# Fitting a minibinder to a nucleoside deoxyribosyltransferase

How can a small protein cover a hydrophobic surface while accommodating the charges around it? On the nucleoside deoxyribosyltransferase of Manhattanvirus drmanhattan, this site presents helices rich in leucine and alanine alongside arginine, lysine and glutamate. The 63-residue binder meets it with two helices and the loop between them.

Target sequence: MRLYLAGPMRGYPRWNFDAFERGASALRSAGFEVASPAETDLANGFDPDAPAELFTREHLISALLRDAELVLHSDGVALMEGWRDSKGAMAERALGRAVGIPVRPVSHWLNDGPTPQEGTNE

Starting binder: QKVSLEEVEEVFDMIIIAADALDPDEEDAEGGPDYSDEEKAELRKELPKAIIKLKKLIKKYNQ

Here is the predicted structure of the unmutated complex.
Amino acid sequence: MRLYLAGPMRGYPRWNFDAFERGASALRSAGFEVASPAETDLANGFDPDAPAELFTREHLISALLRDAELVLHSDGVALMEGWRDSKGAMAERALGRAVGIPVRPVSHWLNDGPTPQEGTNE
Amino acid sequence: QKVSLEEVEEVFDMIIIAADALDPDEEDAEGGPDYSDEEKAELRKELPKAIIKLKKLIKKYNQ
């Protein structure tokens, strides 16, 4: 089961990459495959330690469209803390809901795991 | 092949508005405006168009 990891990047120290790494690691340890925009940005040569003023409008267009494509190829969306403060994360959540894939907080995915829970034992 | 930021943002704005109006979760319901049945019907027509436009922008950008 492949999850897109959605969360705020702009305006955070190091584009929030540490939080994305922790979120991706936790979900992978629970048995999910993870599409992370932070990892995709790194693979395309993005440097989260570079001065933020080097980030251009063209970089933003590229990131928005690439990340939207990742959502469209995912089985669900995992929402990080602070997603409501990010228009990109709100858009990715809305896109996931619009195409009918589950959109839940990271903590929800970690509690349930990639396989639906069989009958509950309380 | 150029895609403008304004085109991308307009498509996302429509998707956000429509998704929140048509399928609110508990948090959205507390913070979102009430839409009439007529407004929701219009948004149901516009949402698929916005998704198609988003897919076209992605394809155009990747060419």

All structures here are computer models, and the effects on binding are predicted from them rather than measured. Each mutant is made from, and compared with, the working design, the best so far. Residues belong to the binder unless marked as the target's.

## The helical faces

Problem: F12 on helix 1 rests on target A68 and A91, and I51 on helix 2 on target A98 and V99. True or false: F12Q with I51V is predicted to favor binding.

Solution: True, and both substitutions enter the working design. Q12 keeps target A91, while V51 shifts to target L95. Smaller side chains may let the helices settle better, though neither substitution can be credited alone.

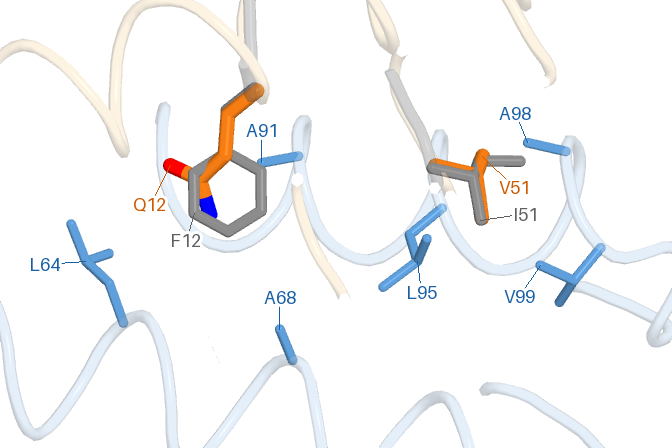
F12Q and I51V near target A68, A91, L95, A98 and V99, with old side chains gray, new ones orange and target residues blue. Only one of the repeated predictions is pictured each time, with dashes for its possible hydrogen bonds; some don't hold up in repeat predictions, and the text doesn't count them.

Problem: D20 on helix 1 forms salt bridges with target R93 and R97, and V51 touches target L95. Does D20E with V51Q do anything to predicted binding?

Solution: Yes, it weakens it, and the mutant is dropped. E20 loses the bridges and only grazes target M90, while Q51 meets target A98. The longer acid may misplace its charge, or a polar amide may suit the hydrophobic patch poorly.

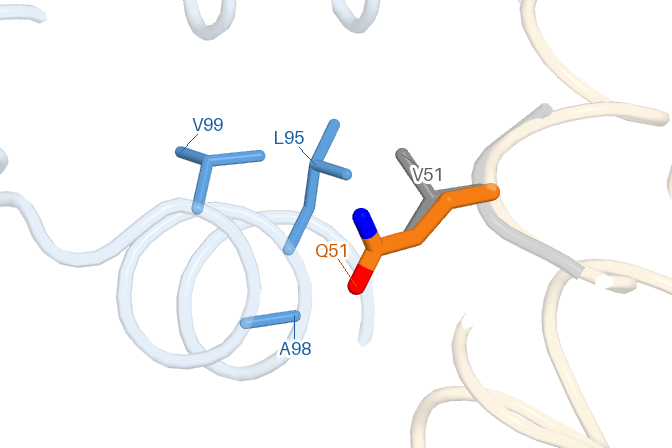
V51Q beside target L95, A98 and V99.

Problem: On helix 1, L5 lies against target R57, L60 and I61, and I16 against target M90, A91 and A94. Is L5K with I16L a help, a hindrance or neither?

Solution: A large predicted hindrance, so neither is kept. K5 loses target L60, and L16 loses target A91. A positive charge beside an arginine is plausibly costly, and leucine's different branching may also spoil the fit.

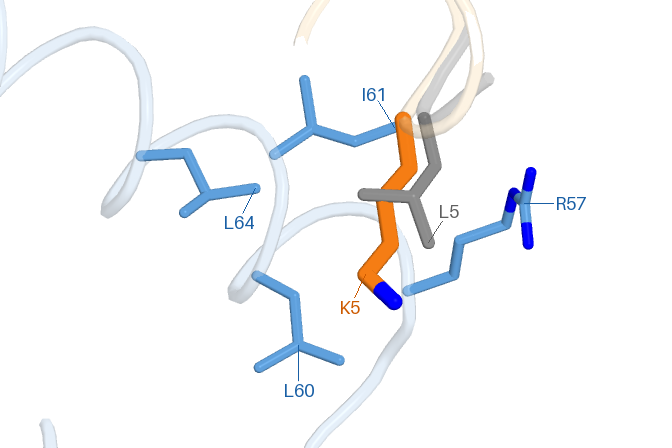
L5K among target R57, L60, I61 and L64.

Problem: On helix 2, I58 contacts target L65, A68 and E69. Y61 hydrogen-bonds to target E58 and also covers target I61, S62 and L65. Can the I58N, Y61F mutant out-bind the working design?

Solution: No, it is predicted to fall short. N58 retains only target L65, and F61 loses target E58. Elsewhere, N62 loses its hydrogen bond to target E69, while D28 gains a bridge to target R97. Reduced packing and lost hydrogen bonds could both contribute.

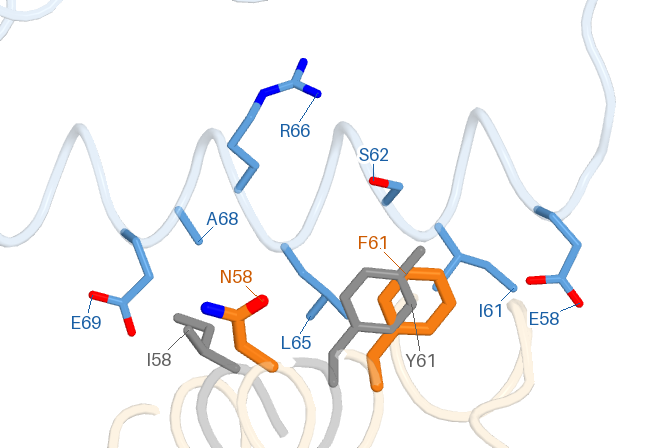
I58N and Y61F near target E58, S62, L65 and E69.

Problem: D23 in the connecting loop makes a backbone hydrogen bond to target R97, and Y61 still bonds to target E58. Is D23M with Y61H likely to strengthen binding?

Solution: Yes, the prediction improves, and both are carried forward. M23 keeps the backbone bond and adds packing against target R97. H61 hydrogen-bonds to target S62 and touches target L65, leaving target E58 and I61. Methionine may suit arginine's hydrocarbon stem, and histidine, unlike phenylalanine, retains a polar group for bonding.

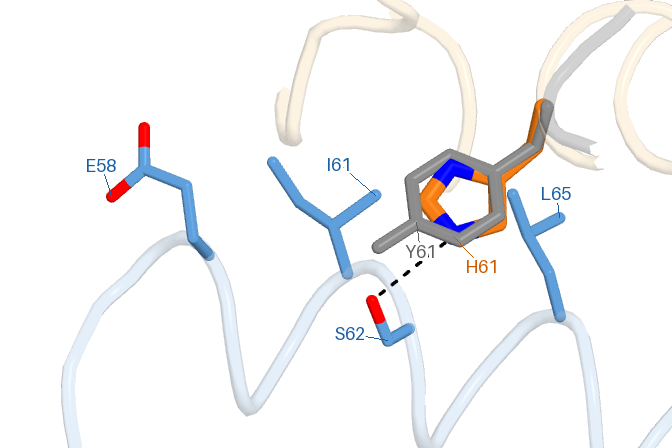
Y61H beside target E58, I61, S62 and L65.

## The N-terminus and the rim

Problem: V3, ahead of helix 1, touches target I61 and L65. M14 on that helix and A29 in the loop have no lasting target contact. Does combining V3P, M14K and A29P sacrifice binding strength?

Solution: No, predicted strength is preserved, but a tie leaves the working design unchanged. P3 keeps only target L65, K14 and P29 stay uninvolved, and D28 loses its bridge to target R84. The lost contacts seem dispensable.

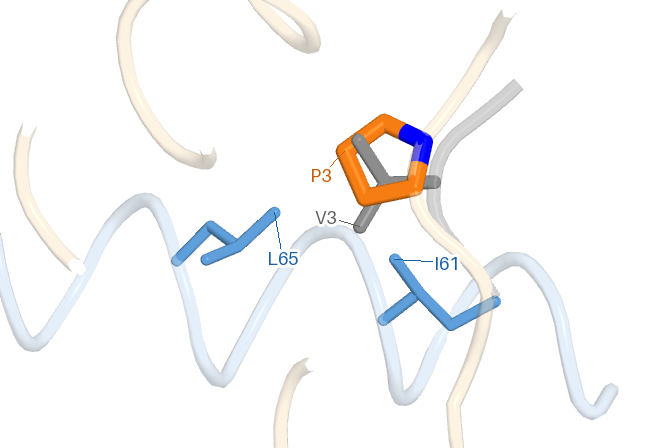
V3P beside target I61 and L65.

Problem: V3 again starts on target I61 and L65, while K59 on helix 2 has no regular target partner. True or false: V3P with K59E would favor binding.

Solution: False; predicted binding is about the same. P3 holds target L65, and E59 finds no partner, which probably explains why reversing its charge is tolerated.

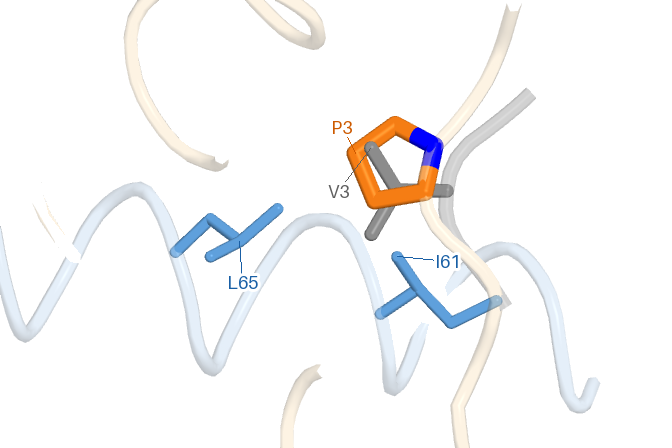
V3P with target I61 and L65.

Problem: With V3 against target I61 and L65 and A29 unengaged, does V3P with just A29P do anything to binding?

Solution: Not really, it is computed to be neutral. P3 touches target L65, and the bridge from D28 to target R84 disappears again. Since the outcome is similar with or without M14K, that substitution appears neutral too.

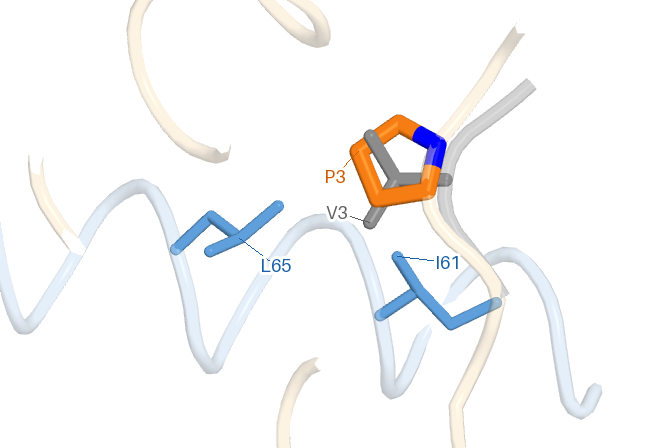
V3P near target I61 and L65.

Problem: Loop residue E27 has no stable target contact in the working design, and V3 has its usual partners. What is the verdict on V3P with E27K: help, hindrance or neither?

Solution: Neither, by prediction. P3 again rests on target L65, and K27 remains unengaged, so charge at this loop position seems to matter little.

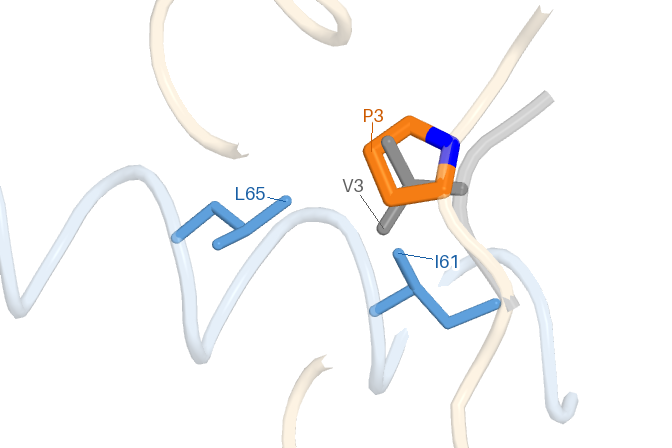
V3P alongside target I61 and L65.

Problem: L47 on helix 2 sits against target A98, while E26 in the loop lacks a steady partner. Can the E26Q, L47V mutant out-bind the working design?

Solution: No, its modelled binding falls short. V47 still reaches target A98, Q26 stays free, and V51 even gains target V99. The contacts do not explain the decline.

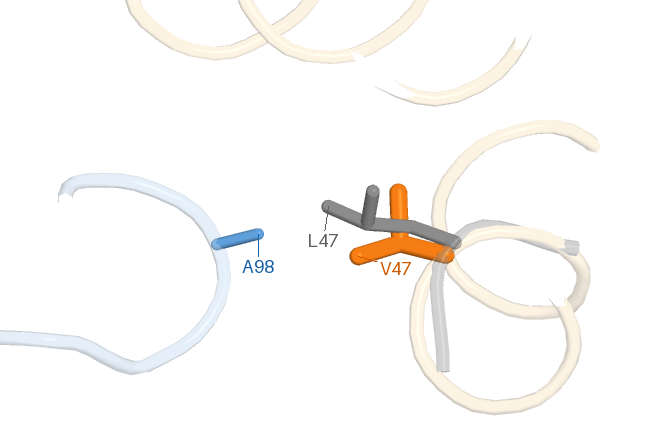
L47V beside target A98.

## The middle of helix 1

Problem: V3 contacts target I61 and L65, Q12 target A91, and A19 target A94. Is combining V3A, Q12M and A19G likely to strengthen binding?

Solution: No, it is expected to weaken it. M12 adds target L64, but A3 only brushes its former partners. G19 leaves target A94 and grazes target R97, and I16 loses target K87 and A94. Lost packing, perhaps with glycine loosening the helix, may outweigh the added contact.

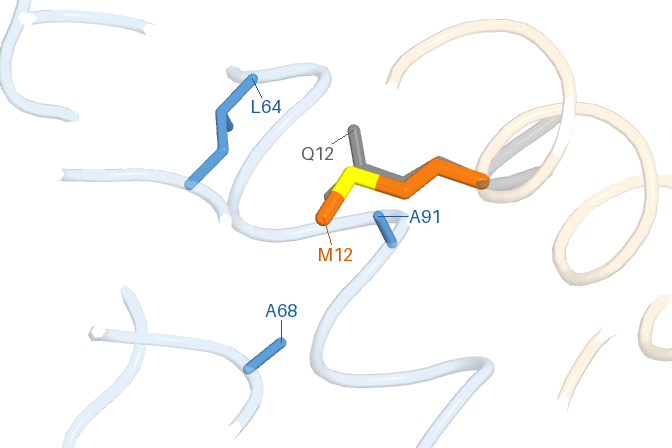
Q12M among target L64, A68 and A91.

Problem: Q1 at the N-terminus has no lasting contact, while Q12 and A19 still meet target A91 and A94, respectively. Does combining Q1S, Q12L and A19T sacrifice binding strength?

Solution: No, predicted strength improves, and all three join the working design. S1 skims target E58 and I61, L12 spans target L64 and A91, and T19 covers target A94 and A98. Threonine may fill space above these small alanines, although its contribution is not isolated.

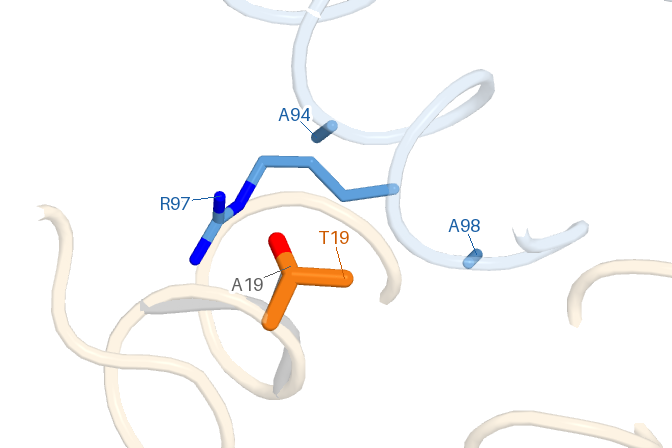
A19T near target A94, R97 and A98.

## The polar edges and the core beside them

Problem: E27 now grazes target R84, and K56 on helix 2 has no regular partner. True or false: E27P with K56R would favor binding.

Solution: False; computed binding is essentially unaffected. Neither new residue engages the target steadily, so there is probably little to gain or lose.

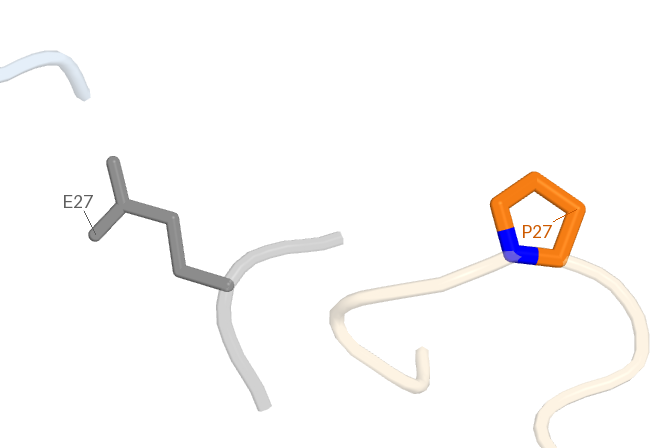
E27P, with the old binder overlaid on the new pose and no target residue near enough to draw.

Problem: L12 touches target L64 and A91, and N62 at the end of helix 2 hydrogen-bonds to target E69. Does L12Q with N62K do anything to binding?

Solution: Not really, the prediction is neutral. Q12 gives up target L64 and T19 loses target A94. Meanwhile K62 forms a salt bridge with target E69, D20 regains target R97, and V3 picks up target I61. These changes may be minor or may cancel.

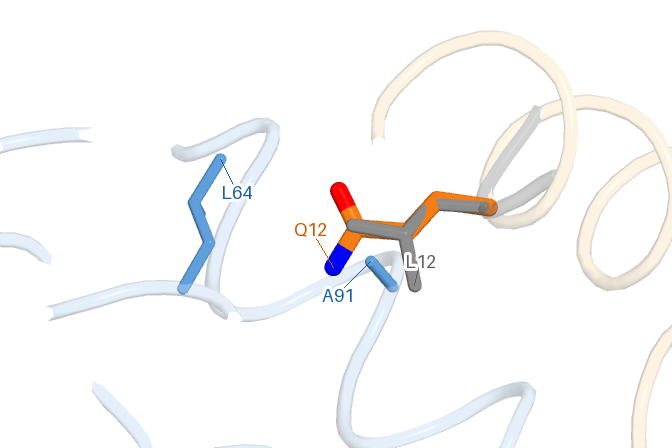
L12Q beside target L64 and A91.

Problem: E27 lightly touches target R84, as L57 on helix 2 does target L65. Is E27D with L57Y a help, a hindrance or neither?

Solution: Neither, as modelled. D27 has no stable contact, and Y57 still only brushes target L65. The larger ring apparently adds little to the interface.

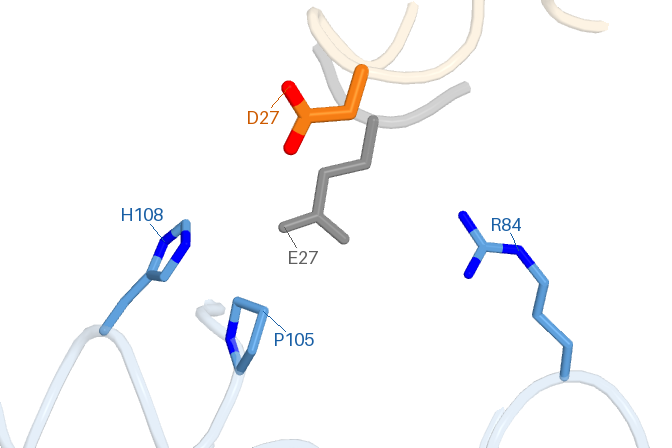
E27D with target R84, P105 and H108.

Problem: D13 on helix 1 forms a salt bridge with target K87, and G31 in the loop is unengaged. Can the D13N, G31K mutant out-bind the working design?

Solution: No, they tie in predicted binding. Neither N13 nor K31 holds a target contact. The lost bridge may be worth little because water competes for its charges.

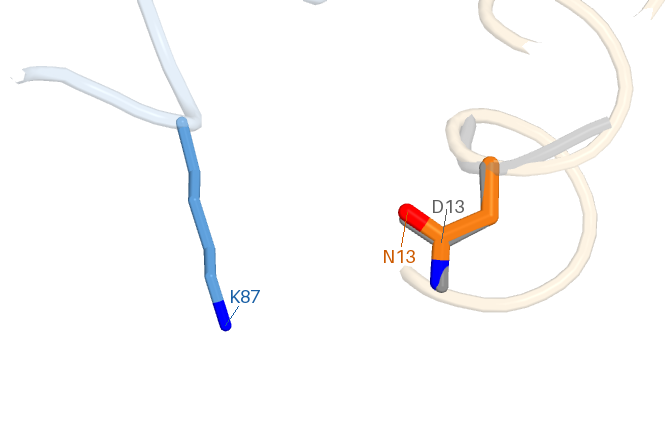
D13N beside target K87.

Problem: A29 has no steady partner, and N62 bonds to target E69. Is A29P with N62K likely to strengthen binding?

Solution: No, it is expected to be neutral. P29 stays free, and K62 bridges to target E69, apparently an even trade for the hydrogen bond.

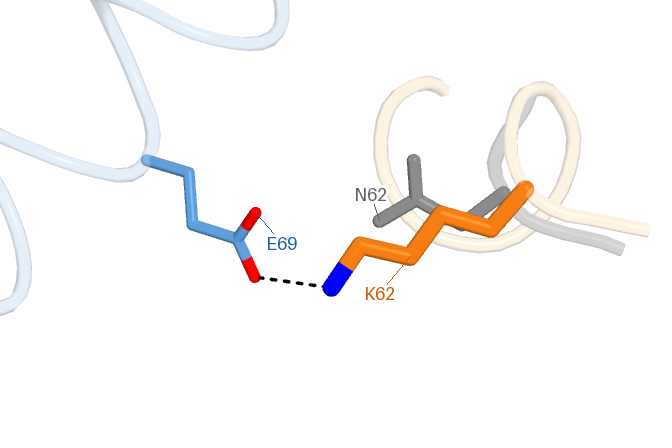
N62K beside target E69.

Problem: S1 skims target E58 and I61, and I15 on helix 1 nestles against target A94 and L95. Does S1Y with I15L sacrifice binding strength?

Solution: Yes, predicted strength falls sharply. Y1 makes no lasting contact, L15 keeps only target L95, and I16 also loses target A94. Isoleucine's branching may be needed for a close fit here, though S1Y could share the blame.

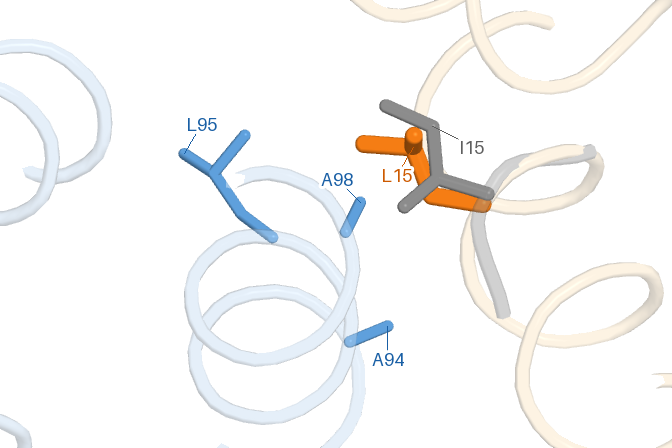
I15L near target A94, L95 and A98.

Problem: L12 contacts target L64 and A91, D13 pairs with target K87, and E27 grazes target R84. True or false: combining L12Q, D13N and E27K would favor binding.

Solution: False; predicted binding stays about level. Q12 keeps only target A91, N13 and K27 are unengaged, I16 loses target K87, and T19 loses target A94. This again suggests that position 12 accepts glutamine about as well as leucine.

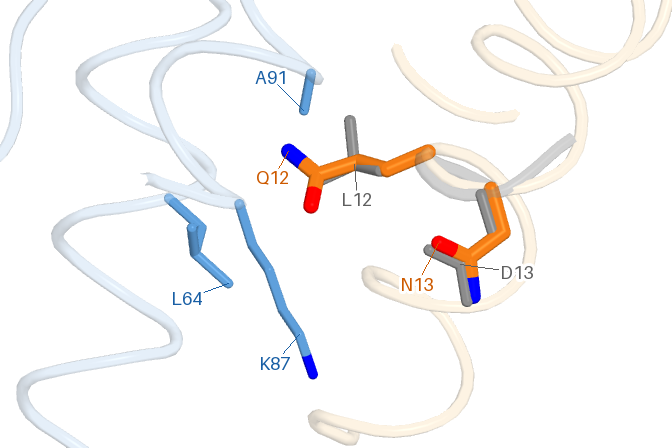
L12Q and D13N near target L64, K87 and A91.

## The whole interface

The best design carries Q1S, F12L, A19T, D23M, I51V and Y61H. Its interface is modelled with confidence, and its predicted binding is far better than that of the starting binder.

Final binder: SKVSLEEVEEVLDMIIIATDALMPDEEDAEGGPDYSDEEKAELRKELPKAVIKLKKLIKKHNQ

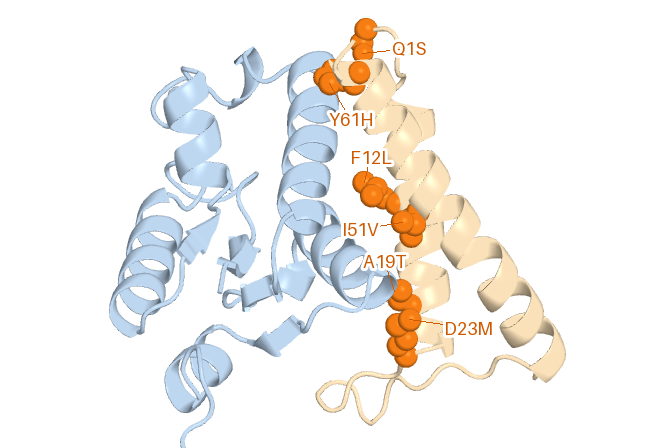
The final complex, with the target pale blue, the binder pale orange and side chains that differ from the start as orange spheres.

The predictions favor a closely fitted hydrophobic face. On helix 1, that means L5 against target L60 and I61, V8 against target L64 and L65, and the beta-branched I15, I16 and T19 around target A94. On helix 2, L47, L54 and I58 cover target A98, L95, A68 and L65. The better designs also have leucine or glutamine at 12 and valine at 51.

Around this face, they favor aspartate at 20 for target R93, methionine at 23 along target R97, and a hydrogen-bonding ring such as histidine at 61 near target S62. Changes of charge at 13, 27, 59 and 62 appear to make little difference.

The predictions argue against lysine at 5, leucine at 15 or 16, glycine at 19, glutamate at 20, valine at 47, polar amides at 51 or 58, and phenylalanine at 61. Each appears only alongside other substitutions, so these cautions are inferences, with the largest predicted losses coming from mutants that disturb the aliphatic face of helix 1.